# Designing a minibinder against an HTH arsR-type domain-containing protein

The target is an HTH arsR-type domain-containing protein from Pseudomonadota.

Target sequence: MKIELAASQLESLGNPTRLRLYRALVRAGVGGLPVGGLQQKLNIPASTLSHHCRKLIDAGLVTQERTGTTLICRANYKAMTSLVGYLADECCADGACEERRETAEA

Starting binder sequence: SSKEEQIEILEEIAKTTKNKEVRELANKAIEKIRKGESIRKELRKIVEILQKDVVNSKEAQEYFADLLIVFILS

In silico complex, binder last:
Amino acid sequence: MKIELAASQLESLGNPTRLRLYRALVRAGVGGLPVGGLQQKLNIPASTLSHHCRKLIDAGLVTQERTGTTLICRANYKAMTSLVGYLADECCADGACEERRETAEA
Amino acid sequence: SSKEEQIEILEEIAKTTKNKEVRELANKAIEKIRKGESIRKELRKIVEILQKDVVNSKEAQEYFADLLIVFILS
């Protein structure tokens, strides 16, 4: 994962409402939540939810899919685990990765 | 404060996890936050343990969101 992607994703989460939104989607599991259920859980207007979802979708942290008459939002778990892994490694960009790679391979 | 929020999240993980190693690492991280020490090593180890189960475990997935918040606050 490159620092530019990590920075974009962290910026998308640098908002209290988007943190609550993302946490709610992760807790919903792989099936996600319909937009209406997410709106009720967060108790925010539809236009506000749409705005925040778009920010997270553009950063690659959320996906949306229409299932029948329902729009389903889901956390992108692979993107989440990559971002958490990037933060846990103190960045794999060039310097910190050598120490971690040596430890993991040894 | 951000320290209190980090501790609250880590305490919830320690209380609810069924994984003894994750519980021990969470408790160690709490102690280090109180001493003003870095918790990145403990967080890394928790992440490594949980990565094995993220797709197959709702519990692990919820902890990843919690850990992400702790990283942002740290």

All structures and binding outcomes here are computed predictions, with no measurement behind them.

## E12L+I69F

If we introduce E12L+I69F, should we expect the binder to improve? No, expect a steep decline. In the starting design, E12 on the binder's first helix forms a salt bridge with the target's R23, and I69 on its fourth helix rests against the same arginine. Leucine removes the charge and phenylalanine adds bulk. Either could be costly, but the variant has no reliable modelled placement to inspect. We keep the starting design.

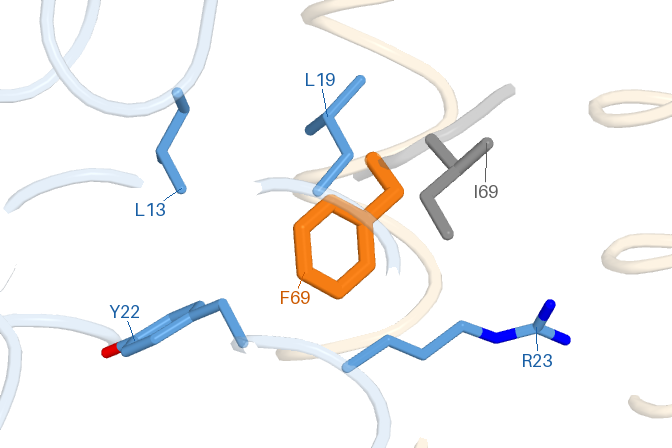
The binder's I69F change beside target residues L13, L19, Y22 and R23, with the old side chain in gray, the new one in orange and the target's residues in blue. Only one of the repeated predictions is pictured each time, with dashes for its possible hydrogen bonds; the text counts only contacts that most of the models share.

## R40H

After R40H, how well does this design bind? Better than before, by prediction. R40, on the binder's third helix, has no lasting contact with the target, whereas histidine settles against the target's C91. A compact ring may sit beside that cysteine more readily than a long, flexible, charged side chain does. We carry R40H forward.

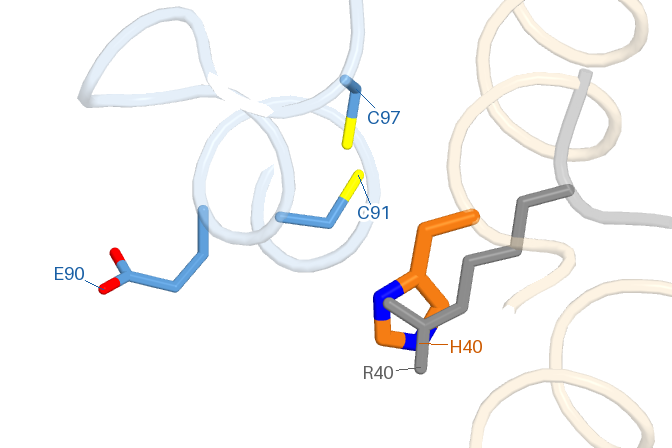
R40H on the binder, near target residues E90, C91 and C97.

## E62W+F71I

Can you tell whether E62W+F71I tends to improve or spoil binding? It is predicted to spoil it badly. On the binder's fourth helix, tryptophan at 62 still lies against the target's R27, trading glutamate's salt bridge for a hydrogen bond to that residue's backbone. Isoleucine at 71 keeps the target's L87 but no longer reaches A88, and the binder's K41 loses the target's C97. Thinner hydrophobic coverage may contribute, though the two changes cannot be separated. Neither is kept.

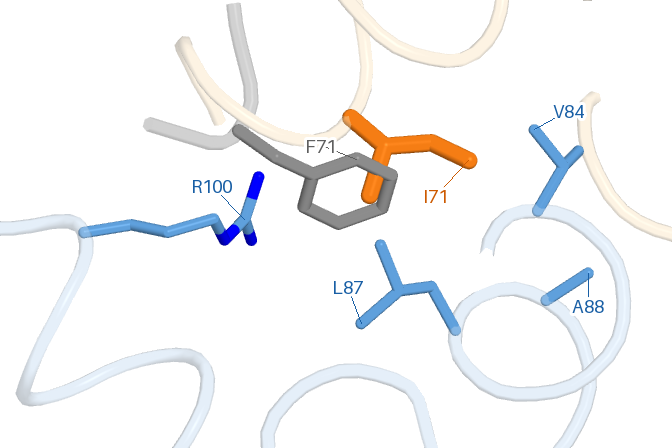
F71I on the binder, with target residues V84, L87, A88 and R100.

## E62Q+D66R

Should we expect an improvement from E62Q+D66R? No, the prediction is a large decline, with no dependable bound arrangement. Both original acids on the binder's fourth helix form salt bridges with the target's R27, and D66 also pairs with the target's R23. The variant neutralizes one acid and turns the other positive, so repulsion from those arginines is a plausible cause. We set it aside.

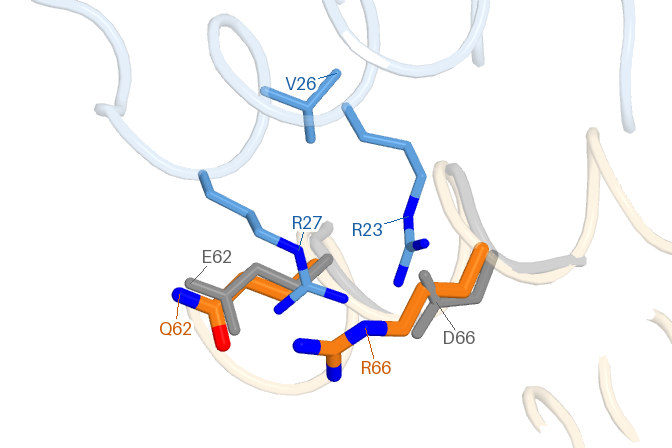
E62Q+D66R overlaid on the earlier design's pose, beside target residues R23, V26 and R27.

## K41E

How well does the design bind once it carries K41E? Less well, according to the prediction. Lysine at this third-helix position leans on the target's C97, while glutamate finds no stable partner in this variant. Losing that contact may explain the decline, since lysine offers a stretch of hydrocarbon as well as a charge. The best design so far still carries only R40H.

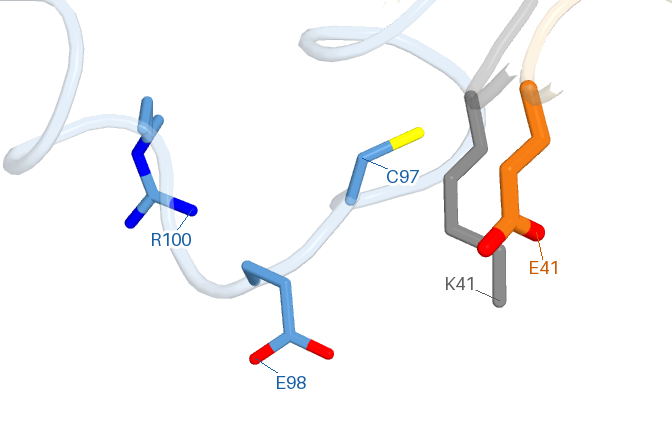
K41E on the binder, near target residues C97, E98 and R100.

## R44N+F64G

Would you say R44N+F64G helps or harms binding? It is predicted to do great harm, and the binder cannot be placed on the target with any certainty. Beforehand, R44 on its third helix lies against the target's A88 and C92, while F64 on its fourth covers the target's M80, T81 and V84. Both replacements are shorter and likely give up packing, and glycine can also destabilize a helix. We discard both.

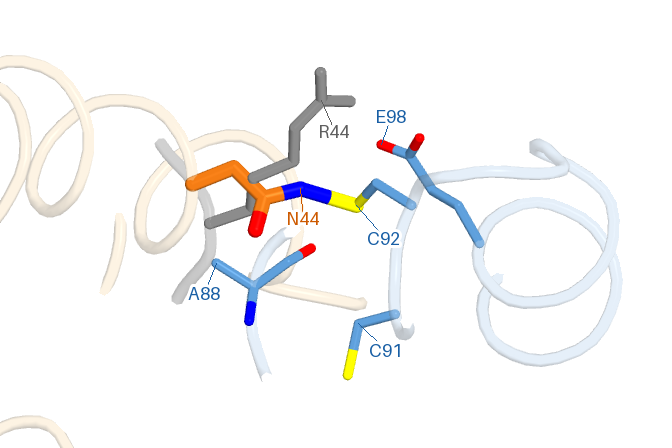
R44N on the binder, with target residues A88, C91, C92 and E98.

## A65F

If we make A65F, should the binder improve? Yes, an improvement is expected. Alanine, midway along the binder's fourth helix, touches only the target's V26. Phenylalanine keeps that contact and extends to Y22, R23 and M80, suggesting that its ring covers a surface that a methyl group leaves bare.

The neighbors adjust too. The binder's F71 gains the target's V84, its F64 loses the target's M80, and the salt bridges from binder E62 to target R27 and from binder D66 to target R23 disappear. The added packing apparently outweighs those losses, and A65F joins R40H.

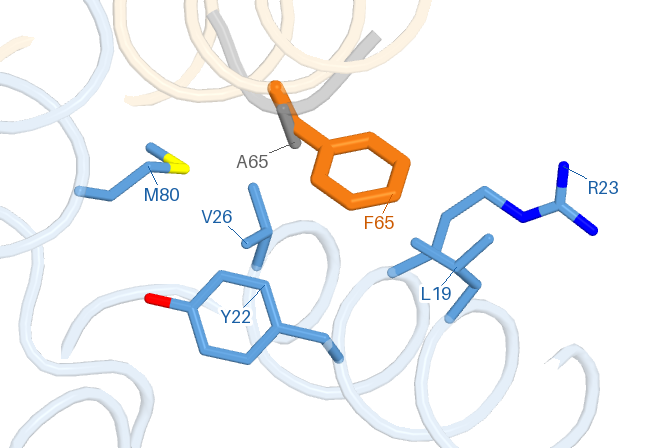
A65F on the binder, among target residues L19, Y22, R23, V26 and M80.

## F65R

After F65R, where does binding stand? It is predicted to be far weaker, and no trustworthy complex emerges. The change removes the ring that covers the target's Y22, R23, V26 and M80. Arginine would bring a positive charge to a largely nonpolar patch that already has an arginine, which is probably a poor match. F65 stays.

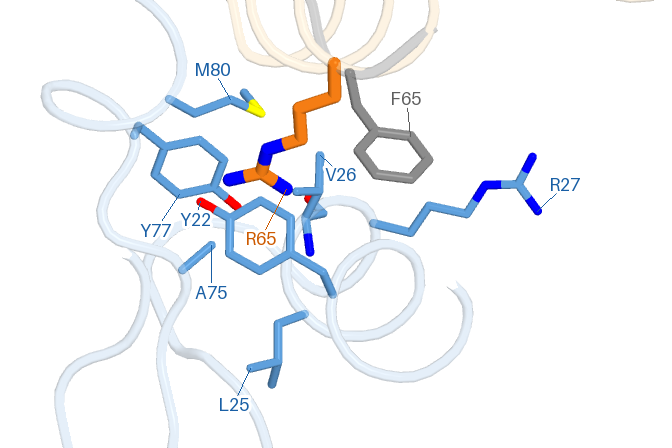
F65R overlaid on the earlier design's pose, with target residues including Y22, V26, R27 and M80.

## K41E+F64M

Does K41E+F64M tend to strengthen or weaken binding? It strengthens it, by prediction. This time the binder's E41 holds lysine's contact with the target's C97 and also reaches E98. Flexible methionine at binder position 64 keeps the target's T81 and V84 and recovers M80. Elsewhere, the binder's H40 gains a hydrogen bond to the backbone of target C91, although binder E48 comes near the like-charged target E99.

Recall that K41E alone lowers predicted binding. It is tempting to credit methionine, but A65F has also arrived since then, and the glutamate may behave differently in this setting. We carry both changes forward as a pair.

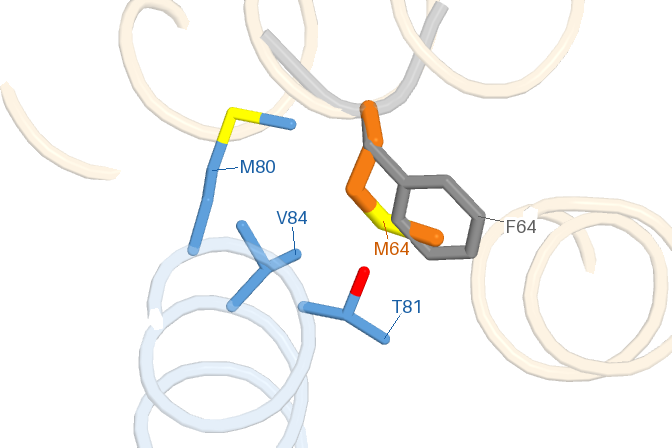
F64M on the binder, facing target residues M80, T81 and V84.

## F65E

Should we expect F65E to give a better binder? No, expect a sharp drop. Glutamate forms a salt bridge with the target's R23 and still touches V26 and M80, but it loses Y22. The charge pair seemingly cannot repay the loss of the ring and the cost of drawing a carboxylate out of water among nonpolar neighbors. We retain phenylalanine.

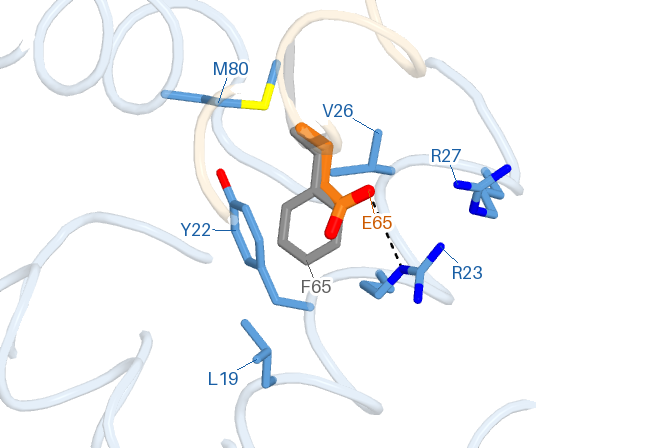
F65E on the binder, with target residues including Y22, R23, V26 and M80.

## Q61N+E62I

With Q61N+E62I in place, how well does the design bind? Better than before, the prediction says. On the binder's fourth helix, the shorter asparagine preserves glutamine's contact with the target's Y77. The binder's E62, whose salt bridge to target R27 has reappeared in the best design so far, becomes an isoleucine that simply rests against that arginine. Binder K58 also loses its packing against target R27, and binder M64 loses target M80.

These contacts do not readily explain a gain, though isoleucine may suit the hydrocarbon stem of the arginine. Both changes are kept.

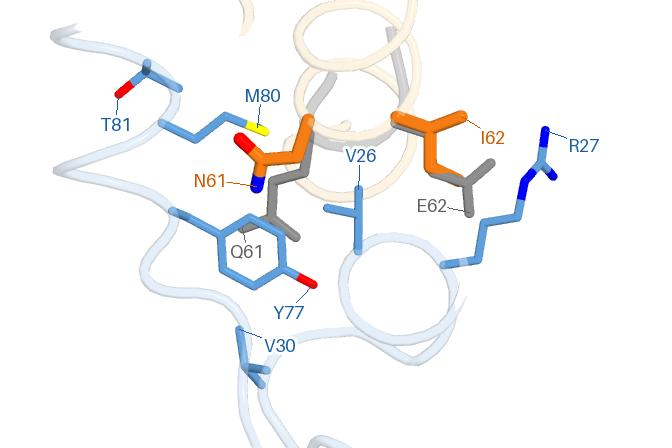
Q61N+E62I on the binder, with target residues including V26, R27, Y77 and M80.

## R44K+L68R

Can you say whether R44K+L68R improves or spoils binding? It is expected to spoil it severely, leaving the binder without a well-defined position. Lysine preserves the charge of the binder's R44, which lies against the target's A88 and C92. The binder's L68, on the fourth helix, nestles among the target's L13, L83 and V84. Putting a charge into that greasy cluster is the likelier problem, though neither change is tested alone. We drop both.

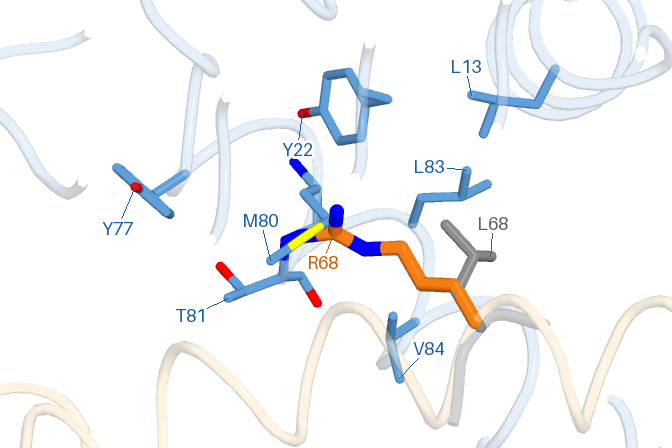
L68R overlaid on the earlier design's pose, with target residues including L13, M80, L83 and V84.

## K58M+I62V

If we try K58M+I62V, should we expect a gain? No, expect no meaningful change. On the binder's fourth helix, K58 only grazes the target's R27, A28 and G29, and methionine makes firmer contact with R27 and G29. Meanwhile, shortening binder I62 to valine reduces its packing against target R27 to a light touch on V26 and R27. The effects may cancel, and the best design so far stands.

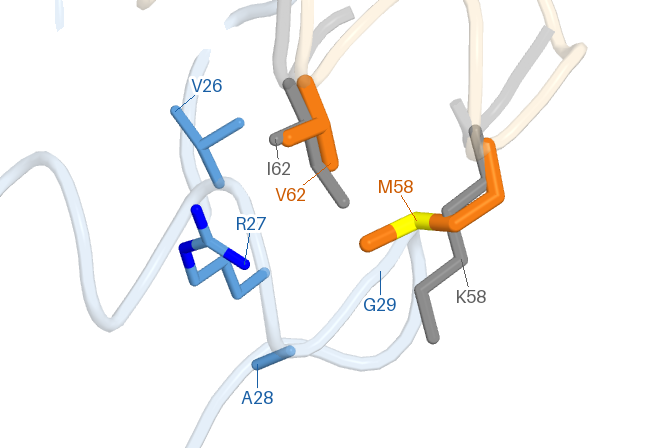
K58M+I62V on the binder, beside target residues V26, R27, A28 and G29.

## F65Q

How well does the design bind after F65Q? Far less well, by prediction. The binder's F65 now spans the target's L19, Y22, R23, V26 and M80. Glutamine holds V26 and M80 and picks up Y77, but abandons the rest, and renewed contact between binder M64 and target M80 does not rescue the variant. Even without a charge, a polar side chain seems a poor substitute for the broad ring. F65 remains.

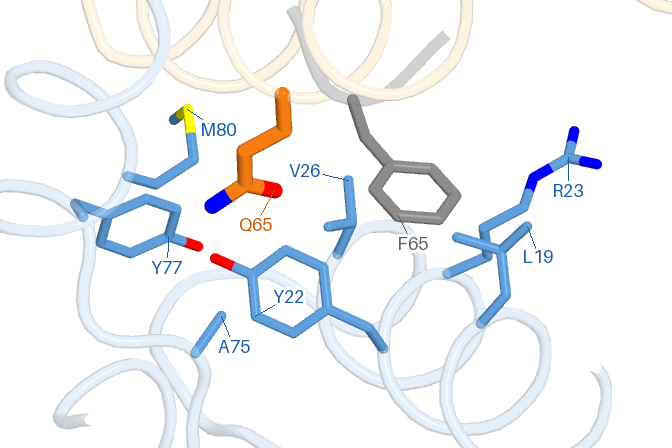
F65Q on the binder, with target residues including L19, Y22, R23, V26, Y77 and M80.

## N61L

Would N61L tend to help or hinder binding? It seems to do neither in the prediction. Leucine at binder position 61 lies against the target's Y77, just as asparagine and glutamine do. This contact appears to tolerate polar and nonpolar side chains alike, with little reward for extra hydrophobicity. We stay with N61.

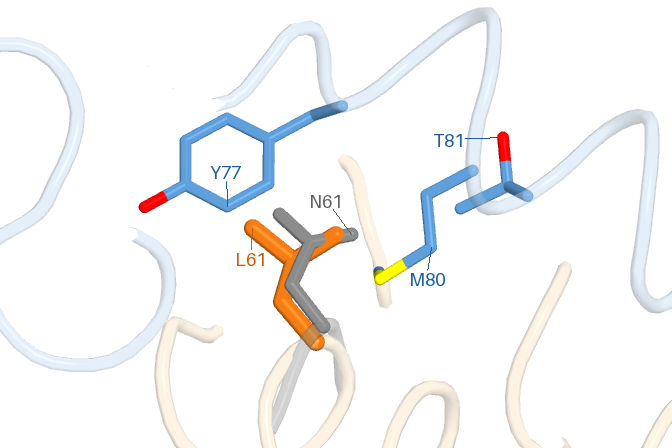
N61L on the binder, near target residues Y77, M80 and T81.

## K58L+I69V

If we introduce K58L+I69V, should the binder improve? Yes, an improvement is expected. Where the binder's K58 merely skims the target's R27, A28 and G29, leucine settles onto the loop residue G29. Valine at binder position 69 only brushes the target's L19, as isoleucine does, and V54 on the binder's third helix gains contact with the target's T81. The new packing may account for the gain, but it cannot be assigned to either change alone. We keep both.

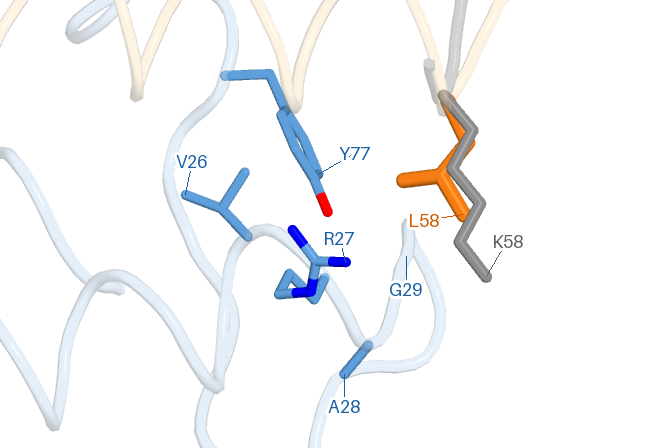
K58L on the binder, with target residues V26, R27, A28, G29 and Y77.

## The resulting design and the target's preferences

The best design overall carries R40H+K41E+K58L+Q61N+E62I+F64M+A65F+I69V and is predicted to bind far better than the start, with a confidently modelled interface.

Final binder sequence: SSKEEQIEILEEIAKTTKNKEVRELANKAIEKIRKGESIHEELRKIVEILQKDVVNSLEANIYMFDLLVVFILS

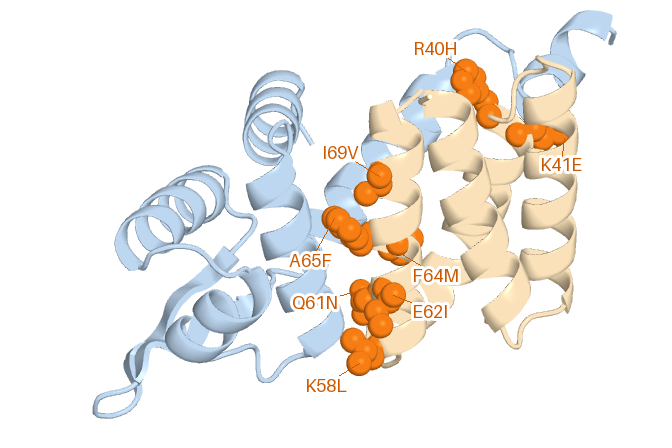
The whole final complex, with the target in pale blue, the binder in pale orange and the side chains that differ from the start as orange spheres.

The predictions favor a hydrophobic face along the binder's fourth helix. The clearest preference is at position 65, where phenylalanine covers the target's L19, Y22, R23, V26 and M80 and outperforms alanine, arginine, glutamate and glutamine. Around it, binder M64 meets target T81 and V84, L68 meets target L13, L83 and V84, F71 meets target V84, L87, A88 and C91, and I72 meets target L10. Near the start of that helix, leucine at 58 and isoleucine at 62 belong to favored pairs, while position 61 accepts asparagine or leucine.

On the third helix, the predictions favor histidine at 40 against the target's C91, with the binder's R44, V47 and V54 supplying further packing. Glutamate at 41 appears to depend on its setting.

They argue against polar or charged residues at 65 and, less directly because the changes come in pairs, against arginine at 66 or 68, glycine at 64 and a smaller side chain at 71. Although this target displays arginines, the predictions reward close nonpolar packing more consistently than salt bridges to them.